Biochemist: This site on S-adenosylmethionine decarboxylase, from Bacteria candidate phyla, is crowded with carboxylates. Covering them means displacing water, so a binder has to offer something in return. How does a nanobody approach it?

The target sequence is MKITTVSFLFSEGEHDLLNDKQAVHDLLHDIVKVANLTPLDYSVHAFEPQGLSATLILSESHIALHTWPEDGTGYVLLSSCMQPDENFIPAASDLIQKAFRASVNTAKELV

The starting nanobody is QVQLQESGGGLVQPGGSLRLSCAASGTIVNLHGMGWYRQAPGKERELVASIFSTGRIRYAESVEGRFTISRDNVKNTLYLQMNSLKPEDTAMYYCRDYAYNSWGQGTQVTVSS

A model of the two together, with the target as the first chain:
Amino acid sequence: MKITTVSFLFSEGEHDLLNDKQAVHDLLHDIVKVANLTPLDYSVHAFEPQGLSATLILSESHIALHTWPEDGTGYVLLSSCMQPDENFIPAASDLIQKAFRASVNTAKELV
Amino acid sequence: QVQLQESGGGLVQPGGSLRLSCAASGTIVNLHGMGWYRQAPGKERELVASIFSTGRIRYAESVEGRFTISRDNVKNTLYLQMNSLKPEDTAMYYCRDYAYNSWGQGTQVTVSS
């Protein structure tokens, strides 16, 4: 079995969007839909004074996110047994940029 | 904690210019980013411009090319230079510090002939 991890680093995101639980929830579900994976369980934690950490458990893997609204930064990590197709990284990057009005600076597959 | 005080608002004709200032004090140093926001009567508050700790800048589409955000780290002051002002720029303008999520009290900008 081969596990693929895809990592997205983003910056310059809008403070209020990076601290918005609904925006994070919708983004993770949208990325998972593009990956053609099945969501099961979602969890989110809000830090004091700001910032979110979220996970979405999938039938065969998971996706996670952290934000730092104070810096306008964050990351998304998707681990899966499925190999992403050539359109996944651009499509997921676009979703992140639109959700947070941010720039994805690094998007890379790790083996 | 950081305290923020805006100044420089006023009444100006369309096409005019204003420069807003936001003086920061308290447990300062702009270790992270800061931004300008505005709220017109009956509307939600919106982002105008941000400057991040890296020096990178983002503008709202409605102000890009007309407004310039800058920061003087010696004076601990954030600026917004507003050129080519339009009636739709009329709003209360607020400064925000992202490290402490702190807001100033606002300064009124009114663009009217």

Structural biologist: Every structure and every verdict on binding here is computed, with nothing measured. Numbering runs sequentially along each chain, without an antibody scheme. The target presents Glu12 and Glu14 on a loop, and Asp16, Glu70 and Asp71 in helices, with His15 and Gln50 among them. The nanobody meets them with all three CDRs, while its framework Leu47 rests against Glu14.

Biochemist: With that nanobody as the parent sequence, what does H32R/R58D/A99N do?

Structural biologist: It is predicted to impair binding severely, and no reliable pose emerges. In the parent, CDR1 His32 touches the target's Glu70 and hydrogen-bonds to Asp71, while the backbone of CDR3 Ala99 bonds to Gln50. CDR2 Arg58 forms a salt bridge with the target's Glu12, so aspartate there plausibly brings repulsion, though the mutations cannot be judged separately.

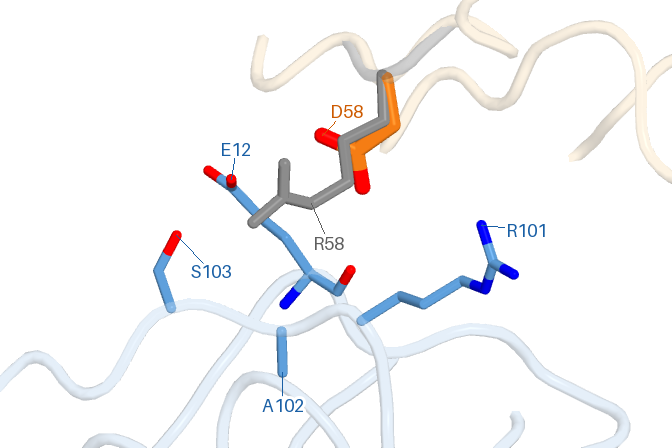
R58D is overlaid on the parent's pose near target Glu12, Arg101, Ala102 and Ser103, with the old side chain gray, the new one orange and the target's residues blue. Throughout, dashed lines are the polar contacts of just the one model drawn; only those that persist from model to model count as bonds in the text.

Biochemist: And G33D/R56K/N101Q?

Structural biologist: This design is expected to be a much weaker binder, with no dependable placement. The binder's Gly33 makes a backbone-to-backbone hydrogen bond with the target's Glu70, and aspartate could add bulk and like charge there. In CDR2, lysine keeps the charge with which Arg56 pairs with Glu12. CDR3 Asn101 only grazes His15 and Gln50.

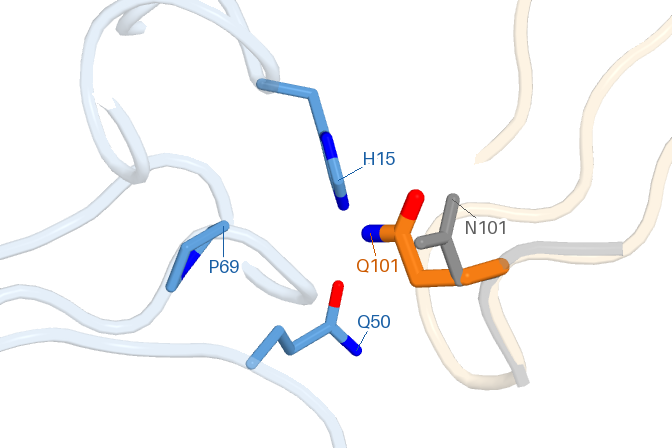
N101Q is overlaid on the parent's pose near target His15, Gln50 and Pro69.

Biochemist: What about F52Y/S53R in CDR2?

Structural biologist: It underperforms badly in silico. The parent's Phe52 lies against the target's Glu12 and Gly72, and its Ser53 brushes Asp71. An added hydroxyl or a long arginine may not fit this close, but the variant's pose is too uncertain to tell.

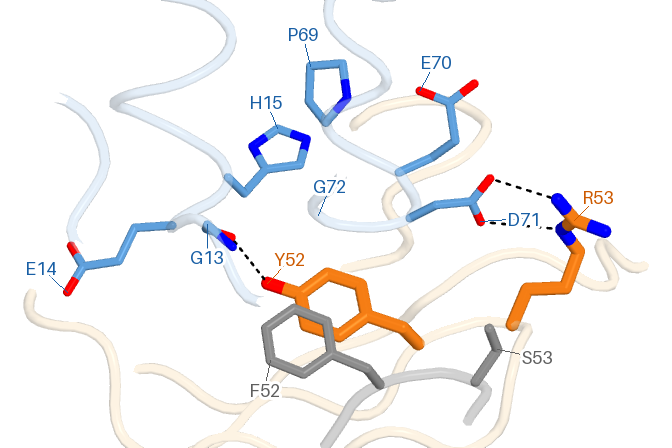
F52Y and S53R are shown with target residues including Glu70, Asp71 and Gly72.

Biochemist: How does R58Y/Y98Q/N101D fare?

Structural biologist: It is computed to be strongly unfavorable and finds no settled pose. Besides its salt bridge, the binder's Arg58 hydrogen-bonds to the backbones of target Glu12 and Arg101 and to Ser103, a network tyrosine is unlikely to reproduce. The design also removes the ring of CDR3 Tyr98 from the target's His15 and Glu70, and brings another acid toward an acidic surface.

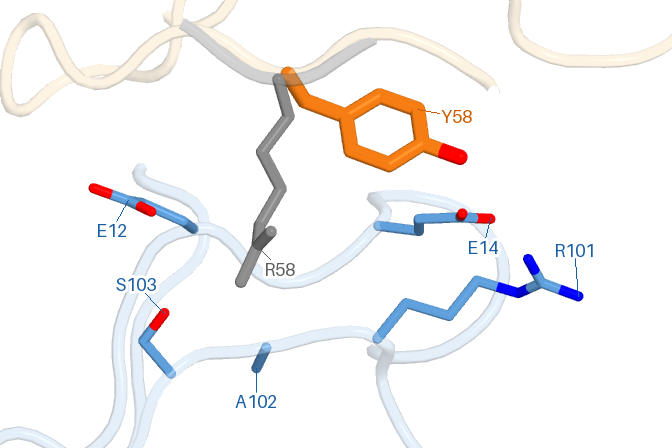
R58Y is overlaid on the parent's pose near target Glu12, Arg101 and Ser103.

Biochemist: Suppose the replacements are hydrophobic, as in F52W/R58M/Y98L?

Structural biologist: That is expected to hurt greatly. Methionine has neither the charge nor the hydrogen-bond donors that Arg58 offers the target's Glu12. Tryptophan enlarges the ring by the target's Gly72, and leucine replaces the flat face against His15. Any of these could explain why the model cannot place the nanobody.

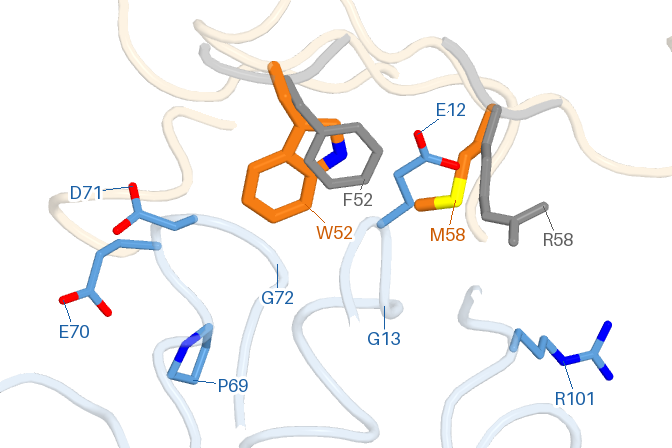
F52W and R58M are overlaid on the parent's pose near target Glu12, Gly72 and Arg101.

Biochemist: What comes of S53N/R56V/N101F?

Structural biologist: Binding is predicted to be heavily impaired, with no trustworthy pose. Valine at binder position 56 leaves the target's Glu12 without a polar partner there, which may matter. The binder's Ser53 and Asn101 make only glancing contacts, which offer little explanation.

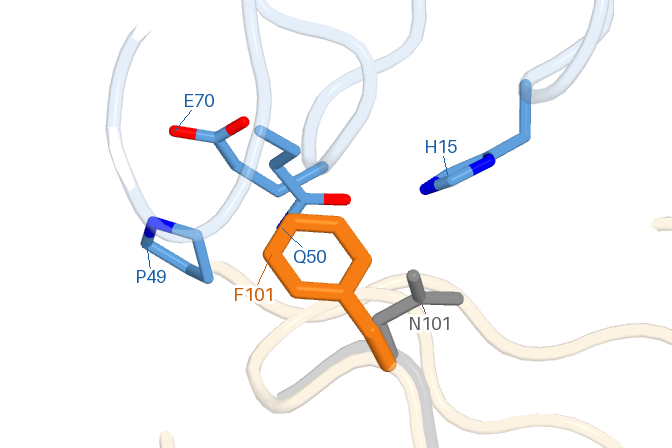
N101F is overlaid on the parent's pose near target His15, Pro49 and Gln50.

Biochemist: And H32A/R58K/A99K?

Structural biologist: This design outperforms the parent in silico and becomes the new parent sequence. The binder's Lys58 still touches target Glu12 and bonds to the backbones of Glu12 and Arg101, although the salt bridge and the contacts with Ala102 and Ser103 disappear. Ala32 makes no steady contact, but the binder's Ser53 now hydrogen-bonds to Asp71, as His32 did. Lys99 keeps the backbone bond to Gln50. Its added charge may suit the acidic site, but no single mutation can be credited.

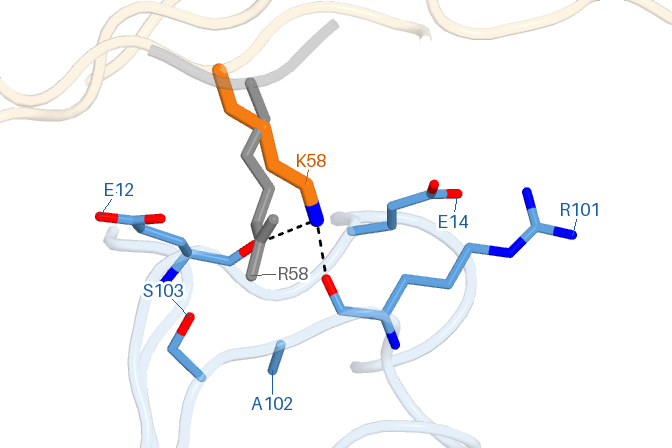
R58K is shown with target Glu12, Glu14, Arg101, Ala102 and Ser103.

Biochemist: From this new parent, what does F52V/R96F give?

Structural biologist: It gives what is expected to be a far weaker binder, lacking a credible pose. CDR3 Arg96 forms a salt bridge with the target's Asp16, and both touches and hydrogen-bonds to His15. Phenylalanine cannot supply that polar chemistry, and valine probably covers less of Glu12 and Gly72 than the binder's Phe52 does.

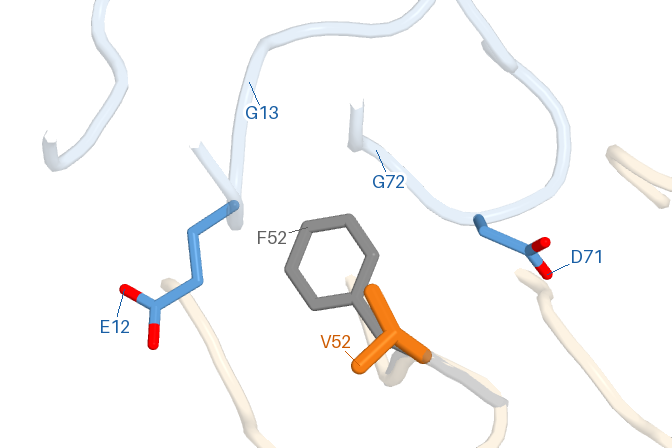
F52V is overlaid on the parent's pose near target Glu12, Gly13, Asp71 and Gly72.

Biochemist: How about G33R/F52Q/R56Y?

Structural biologist: The combination is computed to be highly unfavorable, and its placement is unresolved. The binder's Gly33 now only skims the target's Glu70. Arginine would complement that charge but may lack room. The design also gives up the Phe52 ring and the Arg56 salt bridge, both at the target's Glu12.

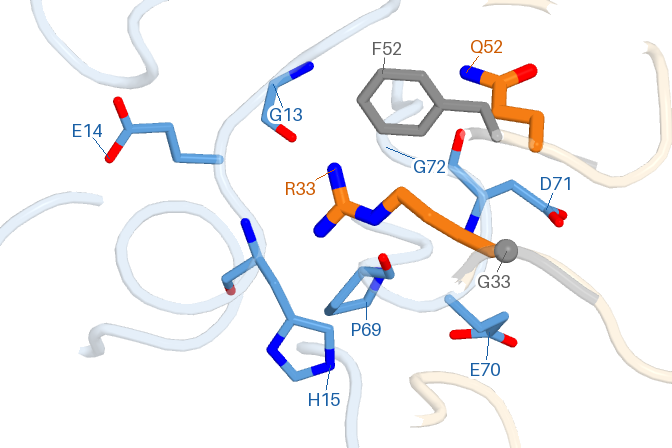
F52Q and G33R are overlaid on the parent's pose near target Glu70, Asp71 and Gly72.

Biochemist: What happens with F52K/S53R/Y98K?

Structural biologist: It underperforms the parent by a wide margin in silico, with no convincing pose. The rings against the target's Gly72 and His15 give way to flexible lysines, and arginine replaces the serine bonded to Asp71. I infer that positive charge cannot stand in for shape, even on this acidic surface.

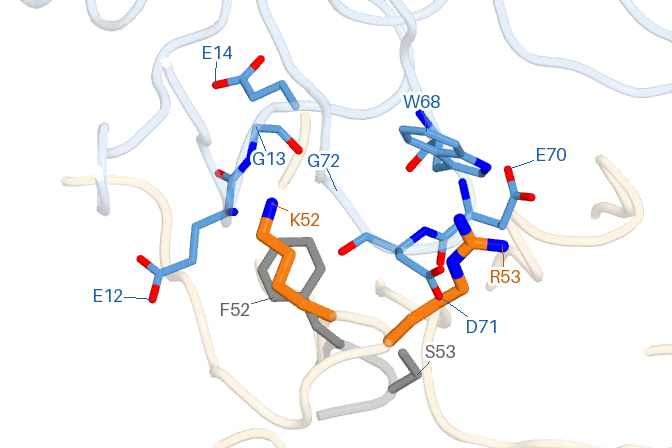
S53R and F52K are overlaid on the parent's pose near target Glu12, Asp71 and Gly72.

Biochemist: And the more conservative F52L/S53T?

Structural biologist: It is predicted to impair binding sharply. Leucine stays hydrophobic but lacks the flat face that Phe52 sets against the target's Glu12 and Gly72. Threonine keeps a hydroxyl for Asp71 but adds a methyl group. With no firm pose, a tight fit around this part of CDR2 is only an inference.

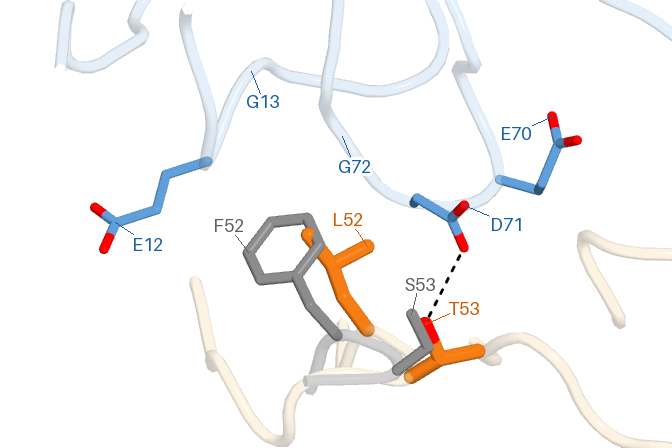
F52L and S53T are shown with target Glu12, Asp71 and Gly72.

Biochemist: Over in CDR3, what about R96Y/Y98H?

Structural biologist: The pair is expected to hurt considerably, and the pose becomes doubtful. Tyrosine can hydrogen-bond but cannot replace Arg96's salt bridge to the target's Asp16. Histidine at binder position 98 offers His15 and Glu70 a smaller, more polar ring, perhaps too little surface.

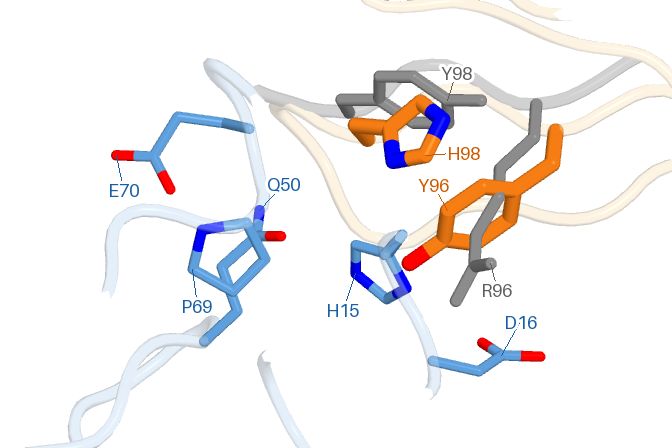
Y98H and R96Y are shown with target His15, Asp16, Gln50 and Glu70.

Biochemist: How does F52Y/K58V/R96W compare?

Structural biologist: It is computed to be very unfavorable, with no clear docking position. Valine cannot make Lys58's bonds to the backbones of target Glu12 and Arg101, and tryptophan removes the charge facing Asp16. Those losses could suffice, so we learn little about tyrosine at binder position 52.

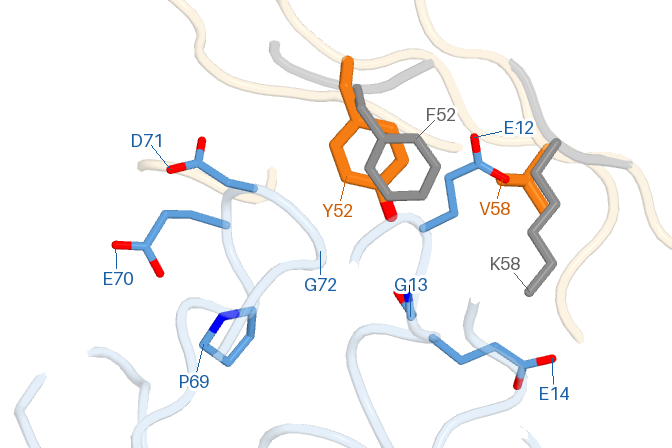
F52Y and K58V are overlaid on the parent's pose near target Glu12, Glu14 and Gly72.

Biochemist: What does F52I/Y98F do?

Structural biologist: It is expected to be a much weaker binder, and the model settles on no pose. Phenylalanine preserves the ring facing the target's His15 and Glu70, dropping only a hydroxyl with no identified hydrogen bond. That makes me suspect the branched isoleucine beside the target's Gly72, though neither mutation is isolated.

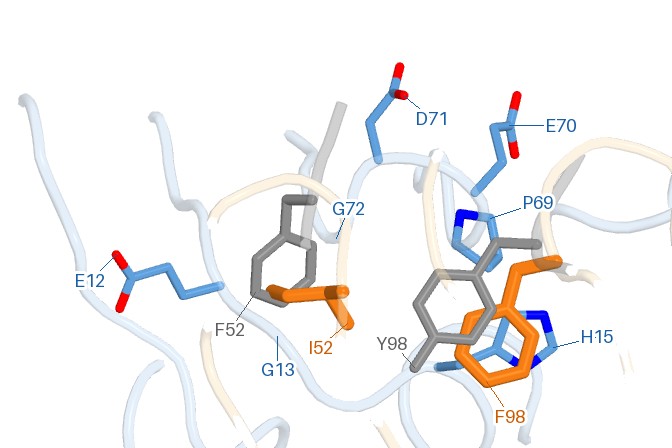
Y98F and F52I are shown with target residues including Glu12, His15, Glu70 and Gly72.

Biochemist: And S53M/R56Y?

Structural biologist: This one underperforms heavily in silico, leaving the pose undetermined. Methionine cannot reproduce Ser53's hydrogen bond to the target's Asp71. Tyrosine replaces the flexible Arg56 with a rigid ring, whose hydroxyl may be poorly placed for the target's Glu12.

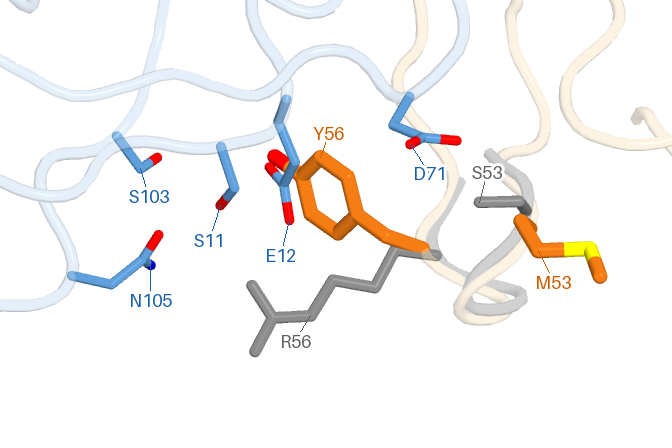
R56Y and S53M are overlaid on the parent's pose near target Glu12, Asp71 and Ser103.

Biochemist: What is the result of R96L/Y98R/Y100M?

Structural biologist: It is predicted to impair binding greatly, without a reliable pose. Leucine abandons the salt bridge to the target's Asp16, and arginine at binder position 98 apparently cannot compensate, while displacing the ring from His15 and Glu70. The binder's Tyr100 only brushes Pro49 and Gln50, so its part is unclear.

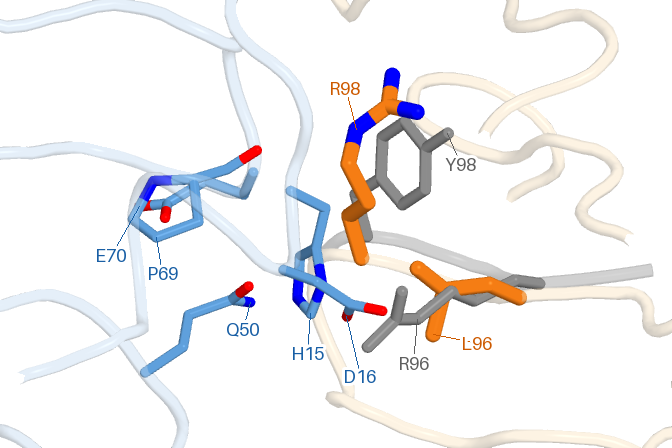
Y98R and R96L are shown with target His15, Asp16, Gln50 and Glu70.

Biochemist: How about F52M/S53A?

Structural biologist: That is expected to hurt badly, and the nanobody cannot be placed with confidence. Alanine is small enough to fit but lacks the hydroxyl that bonds to the target's Asp71. Methionine swaps a rigid ring for a flexible chain at Glu12 and Gly72. Either loss might loosen CDR2.

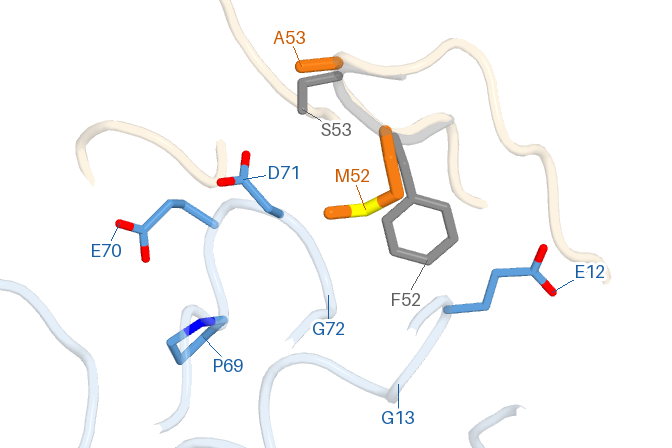
F52M and S53A are overlaid on the parent's pose near target Glu12, Asp71 and Gly72.

Biochemist: And R56S/Y98W?

Structural biologist: It is predicted to improve binding, and both mutations pass into the parent sequence. The binder's Ser56 hydrogen-bonds to target Glu12 in place of arginine's packing and salt bridge, so that charge is dispensable here. Trp98 keeps the contacts with His15 and Glu70 and the backbone bond to Gln50, while the binder's Arg96 stops leaning on His15. The broader indole may cover this patch better, but the contacts don't establish which mutation helps.

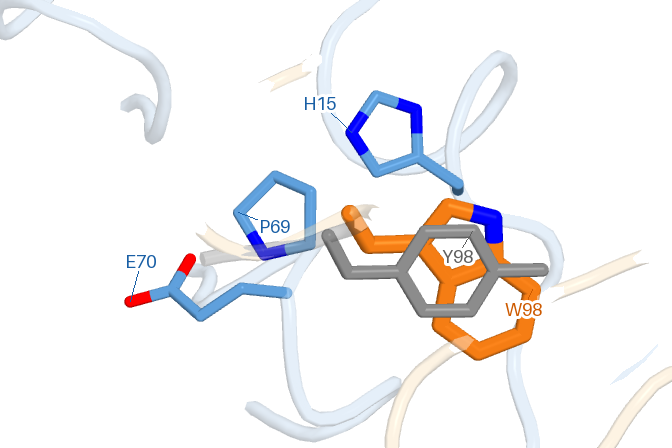
Y98W is shown with target His15, Pro69 and Glu70.

Biochemist: Which design comes out best overall?

Structural biologist: The one carrying H32A/R56S/R58K/Y98W/A99K. It is expected to be a far stronger binder than the starting nanobody, although its predicted interface is only moderately confident.

Its sequence is QVQLQESGGGLVQPGGSLRLSCAASGTIVNLAGMGWYRQAPGKERELVASIFSTGSIKYAESVEGRFTISRDNVKNTLYLQMNSLKPEDTAMYYCRDWKYNSWGQGTQVTVSS

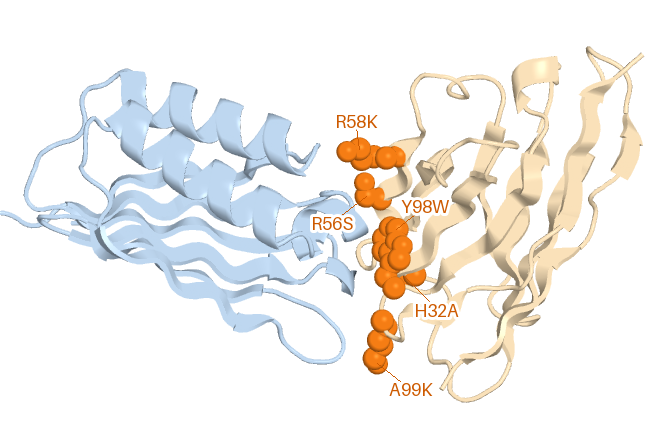
The final complex is shown with the target pale blue, the binder pale orange and the side chains that differ from the start as orange spheres.

Biochemist: So what does this target want from a binder?

Structural biologist: The predictions favor aromatic surfaces flanked by well-placed hydrogen-bond donors. In CDR2, they favor Phe52 against the target's Glu12 and Gly72, small hydroxyl side chains at 53 and 56 for Asp71 and Glu12, and a long basic residue at 58, lysine in the best design, for the backbones of Glu12 and Arg101.

In CDR3, they favor Arg96 paired with the target's Asp16 and a large aromatic at 98, tryptophan in the best design, over His15 and Glu70. The backbones of binder residues 98 and 99 bond to Gln50. Framework Leu47 stays against Glu14, untested by mutation, while His32 is dispensable.

Every design that replaces the binder's Gly33, Phe52, Ser53 or Arg96, or makes position 58 neutral or acidic, fares much worse in silico. Those mutations always come with others, so each warning is provisional. Still, the predictions argue against adding acids, crowding positions 33 and 53, or trading the aromatic rings for positive charge.